# Mutating a minibinder against a nuclear transport factor 2 family protein

Our target was a nuclear transport factor 2 family protein from Gammaproteobacteria.

Target sequence: MTEKNNLIIAQTLLQRLADAPSALSVCELFAEDVLWNIPGNEAAYPWIGKQRGKGAVTQFISESGKRLQRTHFEVHDILANERRAMIYGELAAIDLVTEKSMVTPFVITLDISNGLINSFLMMENSVAVSEASQVVPNRKP

Starting binder: SELAEEVREEASEAAERLAKRLSGPRRRRFEERFEALEEEFEEAEAEAEEALEEGATEEDERALERVIQRFNLRVISLILLNQ

The two are predicted to dock like this:
Amino acid sequence: MTEKNNLIIAQTLLQRLADAPSALSVCELFAEDVLWNIPGNEAAYPWIGKQRGKGAVTQFISESGKRLQRTHFEVHDILANERRAMIYGELAAIDLVTEKSMVTPFVITLDISNGLINSFLMMENSVAVSEASQVVPNRKP
Amino acid sequence: SELAEEVREEASEAAERLAKRLSGPRRRRFEERFEALEEEFEEAEAEAEEALEEGATEEDERALERVIQRFNLRVISLILLNQ
Repeated sequence: MTEKNNLIIAQTLLQRLADAPSALSVCELFAEDVLWNIPGNEAAYPWIGKQRGKGAVTQFISESGKRLQRTHFEVHDILANERRAMIYGELAAIDLVTEKSMVTPFVITLDISNGLINSFLMMENSVAVSEASQVVPNRKP
Repeated sequence: SELAEEVREEASEAAERLAKRLSGPRRRRFEERFEALEEEFEEAEAEAEEALEEGATEEDERALERVIQRFNLRVISLILLNQ
């Protein structure tokens, strides 16, 4: 069934990110013209904002791996239907340049067509992420 | 079940690949945590499969699928934390 296939695609994405984080193996899951979006402050990190194409996948893997050190990662659930899969979890990381930490829940929505991911949307606490990226201390309210 | 066996085998292979990249004490701790996940999974799977033998419903089948998914997600989480 397409629903079970979409669940498997989401699981495979996480497994490839976990096991052999080569951009090539991860990119194989995506359509050439994938729409990629991690909404937030686009000045914070190069992977934030809307992008089109597999280059977004490569950039995310390479740049986030150099900049952030994961300190917590937990996948709570994956749900799928005939057209999409959703990954719900929580992560924490330290920005290696600013030495600030972030903690955020996340939901990744994957729209899937013809067995390939054609849309990637990662929702997270963009304030926590933006604050971690800032070298200068945040101003008091 | 056949799916549970496939998931267990894939998880074991991924765990072994990560363990080869870890040092002695970190490797041992990781392997102990992975073994704990496997034991938890074996117990939950056995319970879910017993329910199926007693008169399988759609809900009983979904319960087994949830047990398998939970194990897979916890293995992925453990591996990603230890990279």

Every structure and outcome here came from computational prediction, and none was measured.

## 1. E65A, L73E and L81Y

We began with E65A, L73E and L81Y, all in the binder's third helix, and the mutant was predicted to bind worse than the starting design. Originally, E65 formed a salt bridge with target K4, L73 packed against target V75, D77 and I78, and L81 lay against target T71 and H72. The mutant could not be placed confidently on the target. Any of the three changes could have been responsible, and we kept none.

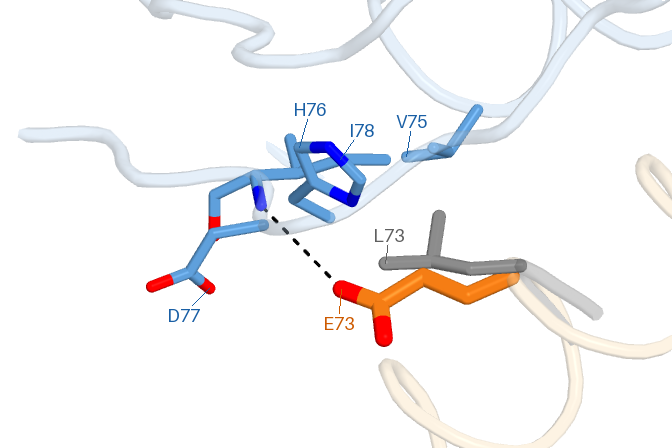
L73E beside target V75, H76, D77 and I78, with the old side chain in gray, the new one in orange and target residues in blue. Only one of the repeated predictions is pictured each time, with dashes for its possible hydrogen bonds; a bond that most other predictions lack is treated as absent in the text.

## 2. I76N

I76N was also computed to be unfavorable. This isoleucine, in the middle of the third helix's binding face, rested on L14 and Q15 of a target helix. With asparagine, no reliable binding arrangement emerged. A smaller, polar side chain probably made a poor partner for the target's leucine, so the starting design stayed.

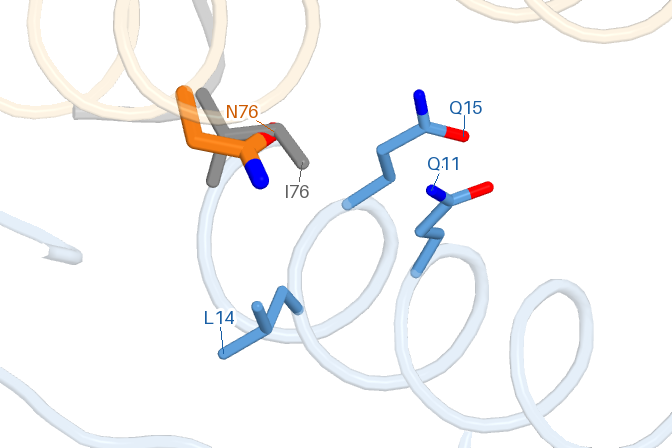
I76N with target Q11, L14 and Q15.

## 3. N72T

One helical turn back, N72T was predicted to bind better. The asparagine had hydrogen-bonded to target Q11 and Q15, whereas threonine only grazed them. Meanwhile, binder L80 gained packing against target L17. Why would giving up hydrogen bonds help? Perhaps the helix settled more snugly, and bonds between exposed polar groups often add little because water competes for them. This mutant became the best design so far.

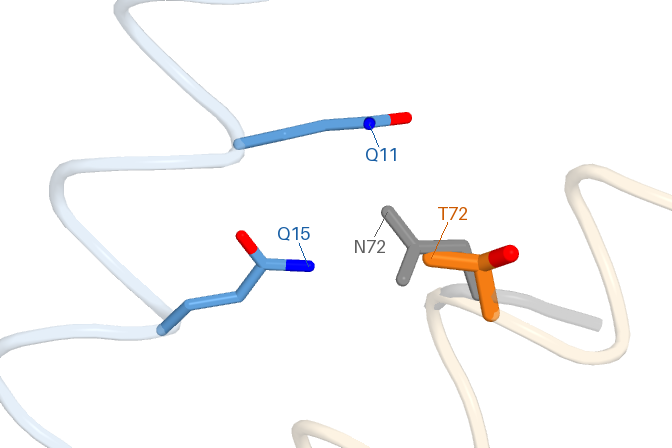
N72T with target Q11 and Q15.

## 4. L73R

Next door, L73R was expected to reduce affinity sharply. Leucine had covered V75, D77 and I78 on a target strand, and the arginine mutant had no dependable pose. You might imagine arginine pairing with D77, but the two hydrophobic target residues around it seem to have mattered more. We kept leucine.

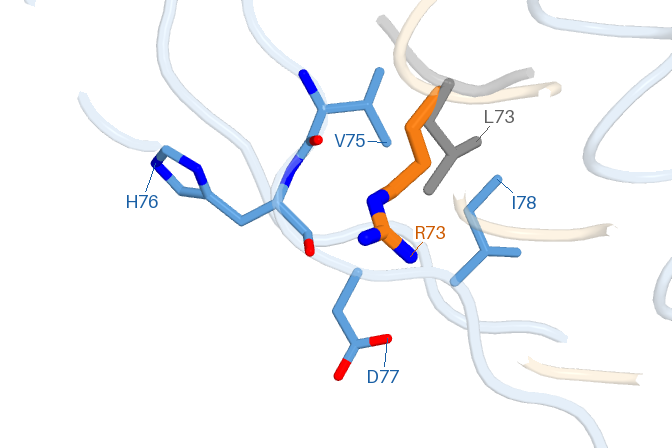
L73R with target V75, H76, D77 and I78.

## 5. V67A, Q69E and Q83V

Together, V67A, Q69E and Q83V were predicted to bind far worse, and we dropped them. In the third helix, V67 had no lasting target contact, and Q69 just brushed target L7 and I78. The binder's terminal Q83 did more, packing on target A18 and hydrogen-bonding to target R70 and the backbone of L17 and A18. The mutant's placement was uncertain. Valine's side chain cannot hydrogen-bond, which made Q83V a plausible culprit, although it was never tested alone.

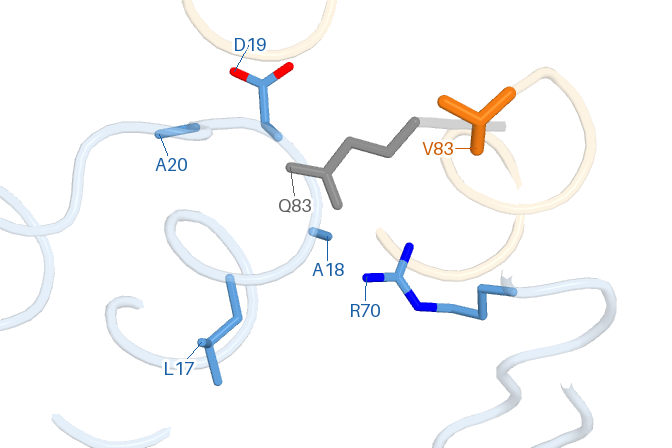
Q83V with target L17, A18, D19, A20 and R70.

## 6. I76L

The calculation found I76L strongly unfavorable. Leucine is as large and hydrophobic as isoleucine, yet the packing on target L14 and Q15 gave way to a complex that could not be modelled with confidence. Isoleucine branches closer to the backbone, so this site apparently depended on shape as well as hydrophobicity. I76 stayed.

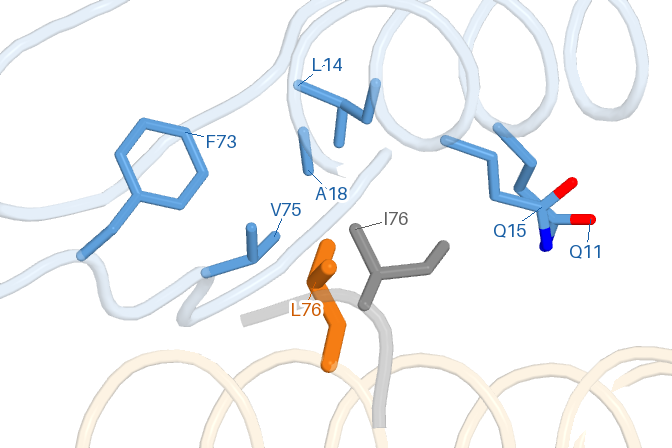
I76L with target Q11, L14, Q15, A18, F73 and V75.

## 7. L80V

With L80V, the binder was predicted to bind much worse. Near the end of the third helix, L80 reached target L17, A18 and F73, bridging a helix and a strand, and made a backbone hydrogen bond to target R70. The valine mutant found no convincing fit, probably because it was too short to fill that hydrophobic space. We retained L80.

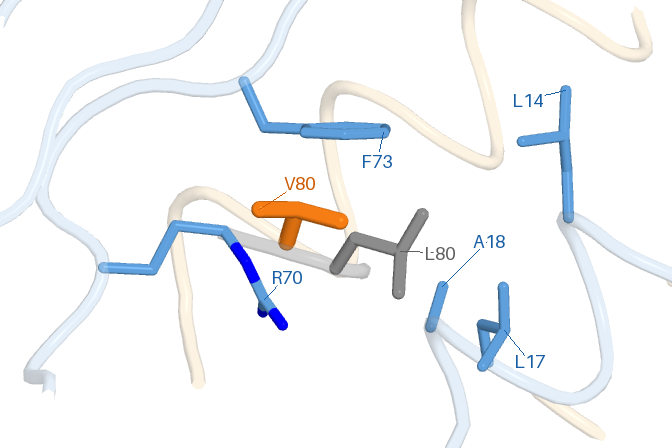
L80V with target L14, L17, A18, R70 and F73.

## 8. L73H

L73H was expected to reduce affinity greatly and was set aside. Where leucine had packed on target V75, D77 and I78, histidine left the binder without a well-defined position. Its flat, polar ring differs a good deal from arginine, yet both failed, suggesting that this patch called for an aliphatic, nonpolar partner.

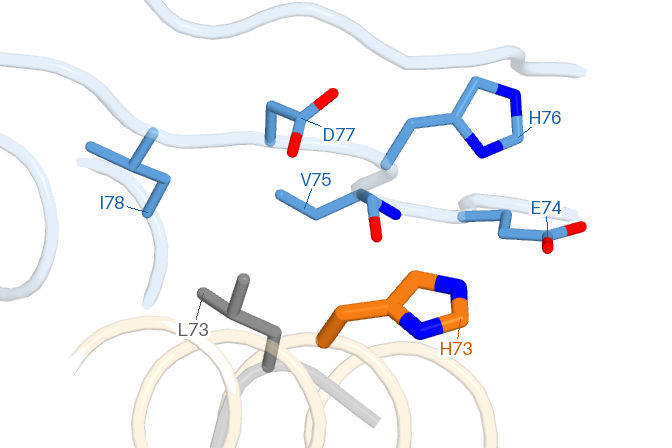
L73H with target E74, V75, H76, D77 and I78.

## 9. I76M

I76M was computed to be highly unfavorable, so we again kept isoleucine. Methionine is hydrophobic and flexible, but it yielded no trustworthy model of the packing on target L14 and Q15. Asparagine, leucine and methionine all lack isoleucine's early branch, and that compact shape may have been what the site required.

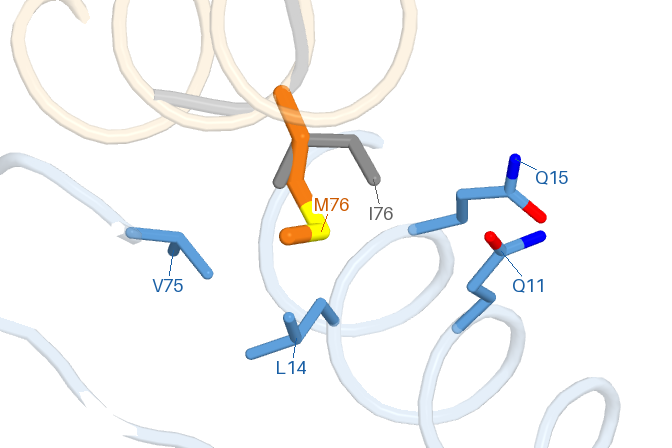
I76M, with the mutant laid onto the earlier design's pose, beside target Q11, L14, Q15 and V75.

## 10. Q69F, L80D and Q83L

The mutant carrying Q69F, L80D and Q83L was predicted to bind far worse and was discarded. Binder Q69 had only skimmed target L7 and I78, but L80 had filled the space by target L17, A18 and F73, and Q83 had hydrogen-bonded to target L17, A18 and R70. No credible pose remained. Burying aspartate's charge was probably costly, as was losing glutamine's polar group, though the effects could not be separated.

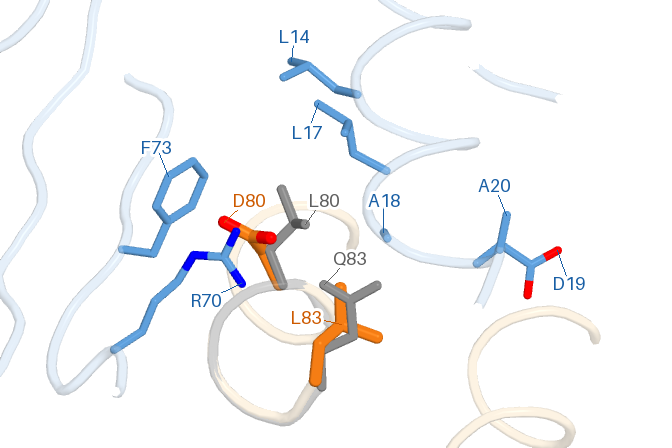
L80D and Q83L, with the mutant laid onto the earlier design's pose, near target L17, A18, R70 and F73.

## 11. L18R

Over in the binder's first helix, L18R was expected to enhance affinity. Leucine had made no consistent contact, while the longer arginine donated a hydrogen bond to the backbone of target A18. Binder Q83 stopped packing on that same alanine, but the new bond may have outweighed the loss. We carried R18 forward alongside T72.

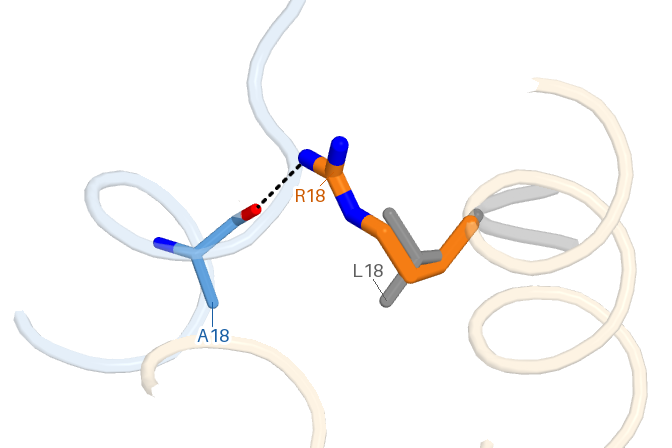
L18R with target A18.

## 12. E10K

Reversing a charge in the first helix with E10K was computed to be very unfavorable. Neither glutamate nor lysine held a contact with the target, so the contacts did not explain this result. The best design so far was unchanged.

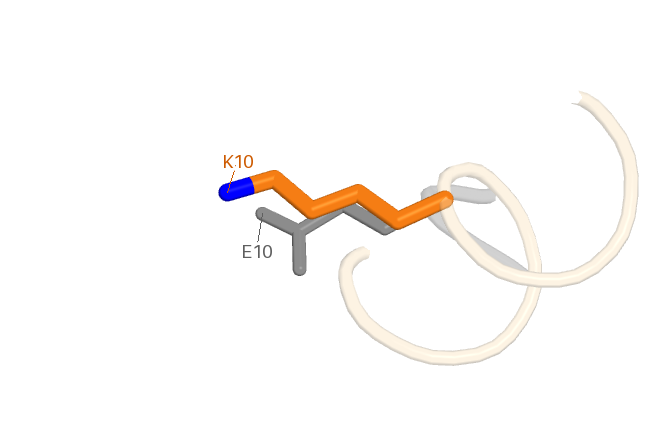
E10K, with no target residue close enough to be drawn.

## 13. V7Q, E10K and E65D

Combining V7Q, E10K and E65D gave a mutant predicted to bind better. Two first-helix positions that had been out of contact now engaged: Q7 packed on target I8, and K10 made a backbone hydrogen bond with target Q15. In the third helix, the shorter D65 gave up the salt bridge to target K4.

Elsewhere, binder A14 gained packing on target D19, and binder Q69 hydrogen-bonded to target Q11. Binder T72 lost its touch on Q11, and L73 its packing on target D77. The binder seems to have shifted to make more use of its first helix. No single mutation could take the credit, and E10K had been unfavorable alone, so context evidently mattered. All three entered the best design so far.

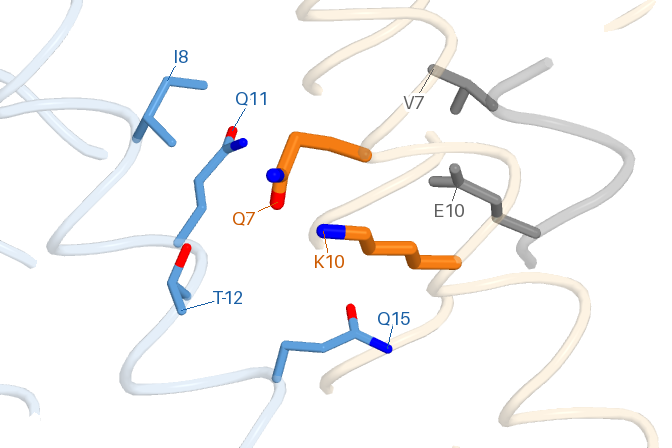
V7Q and E10K, with the old binder laid onto the new pose, beside target I8, Q11, T12 and Q15.

## 14. A14G

A14G left predicted binding about the same. This first-helix alanine had packed on D19 in a target loop, which glycine hardly reached. Target Q15 gained hydrogen bonds with binder Q7 and A11 and lost its bond with K10, while binder Q69 let go of target Q11. These exchanges may have balanced out, and we kept alanine.

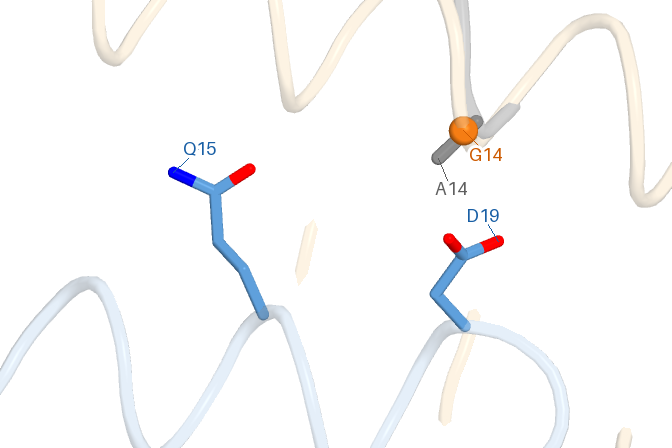
A14G with target Q15 and D19.

## 15. E9R, A36E and E54R

As a group, E9R, A36E and E54R were computed to be roughly neutral. Position 9 lay in the binder's first helix and the others in its second, and none engaged the target before or after. That distance from the interface probably explained the tolerance. None was carried forward.

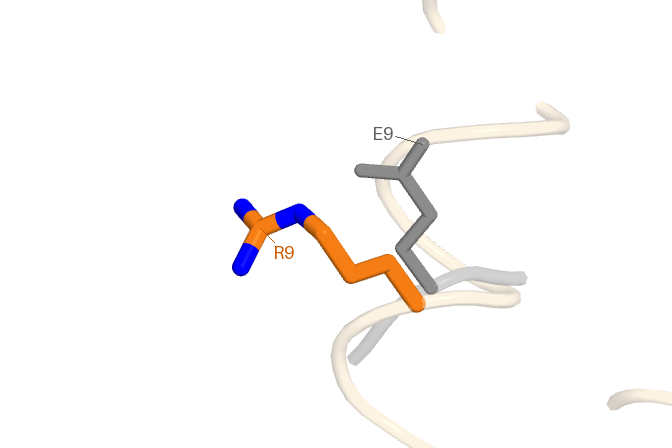
E9R, with no target residue close enough to be drawn.

## 16. E54R

On its own, E54R was expected to leave affinity essentially unchanged. Both side chains stayed clear of the target, so the charge at this second-helix position seemed to matter little. Glutamate remained.

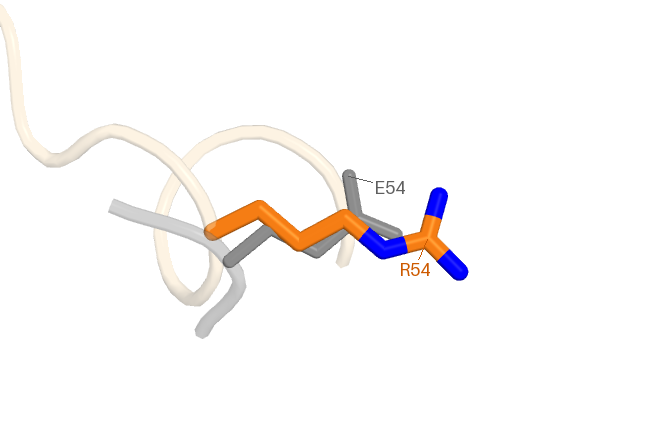
E54R, with no target residue close enough to be drawn.

## 17. Q69L

Back in the third helix, Q69L was predicted to bind better and became the best design so far. Glutamine had hydrogen-bonded to target Q11, and leucine packed against it instead, presumably using the nonpolar part of that side chain. Target Q15 again traded its bond with binder K10 for bonds with Q7 and A11. Since that exchange had also accompanied the neutral A14G, leucine's packing was the likelier source of the gain.

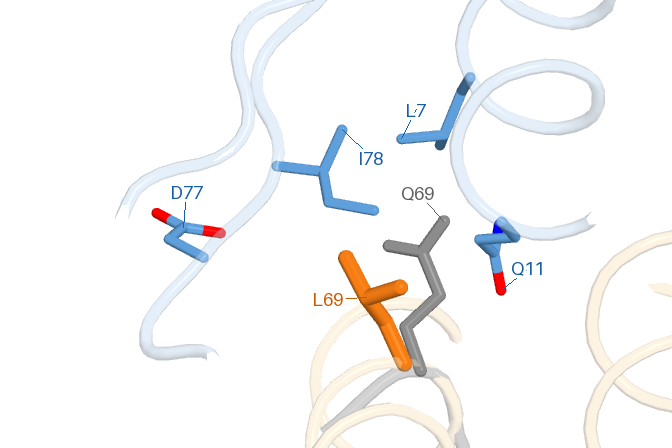
Q69L with target L7, Q11, D77 and I78.

## 18. Q7T

Q7T was expected to reduce affinity severely, and we kept glutamine. By now, binder Q7 packed on target I8 and Q11 and hydrogen-bonded to target Q15, including through backbone. Threonine held none of these contacts. Binder A11 also lost its bond to Q15, and A14 and S77 lost packing on target D19 and E74, respectively. Like the original valine, threonine was probably too short to reach the target helix.

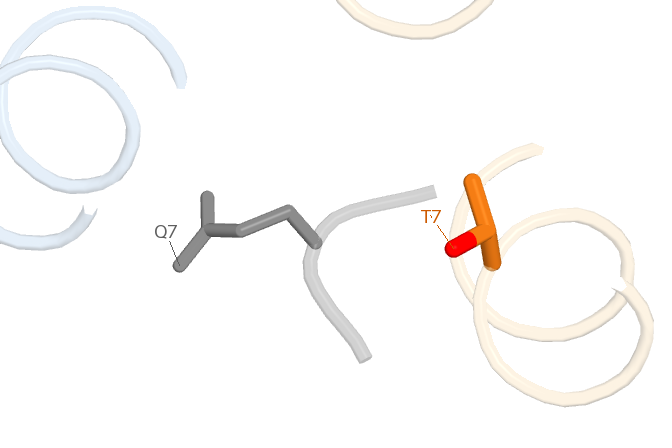
Q7T, with the old binder laid onto the new pose and no target residue close enough to be drawn.

## 19. A14G

Tried with L69 in place, A14G was again predicted to bind about equally well. Alanine's packing on target D19 faded to a glancing touch with glycine, suggesting that this methyl group contributed little. Alanine stayed.

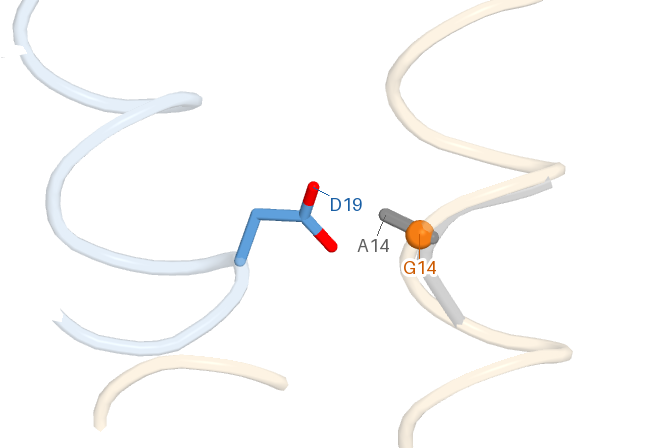
A14G with target D19.

## What this target wants from a binder

The best design overall was mutant 17, carrying V7Q, E10K, L18R, E65D, Q69L and N72T. It had a confidently modelled interface and was predicted to bind far better than the starting design.

Final binder: SELAEEQREKASEAAERRAKRLSGPRRRRFEERFEALEEEFEEAEAEAEEALEEGATEEDERALDRVILRFTLRVISLILLNQ

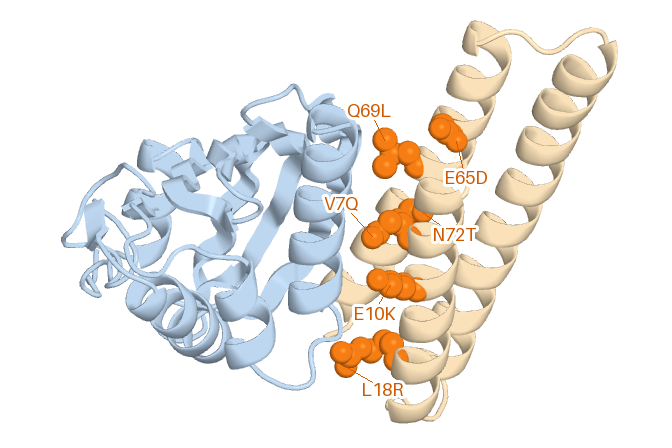
The final complex, with the target in pale blue, the binder in pale orange and side chains that differ from the start as orange spheres.

The predictions favored a closely fitted hydrophobic face on the binder's third helix: leucine at 73 against target V75, D77 and I78, isoleucine at 76 against target L14 and Q15, and leucine at 80 against target L17, A18 and F73. They also preferred leucine to glutamine at 69, and threonine to asparagine at 72. Binder I79 and L81 extended the packing, and S77 hydrogen-bonded to the backbone of target V75, though none of these was varied alone.

Around that core, the models favored long polar side chains. Binder Q7 reached target Q15, R17 paired with target D19, and Q83 bonded to target R70 and the backbone of L17 and A18. Arginine was preferred at 18, although its hydrogen bond was not a steady feature of the final model. Binder positions 14 and 54 tolerated the changes tried.

Above all, the predictions argued against charged or polar residues at binder position 73, shorter side chains at 7 or 80, and even a conservative replacement for I76.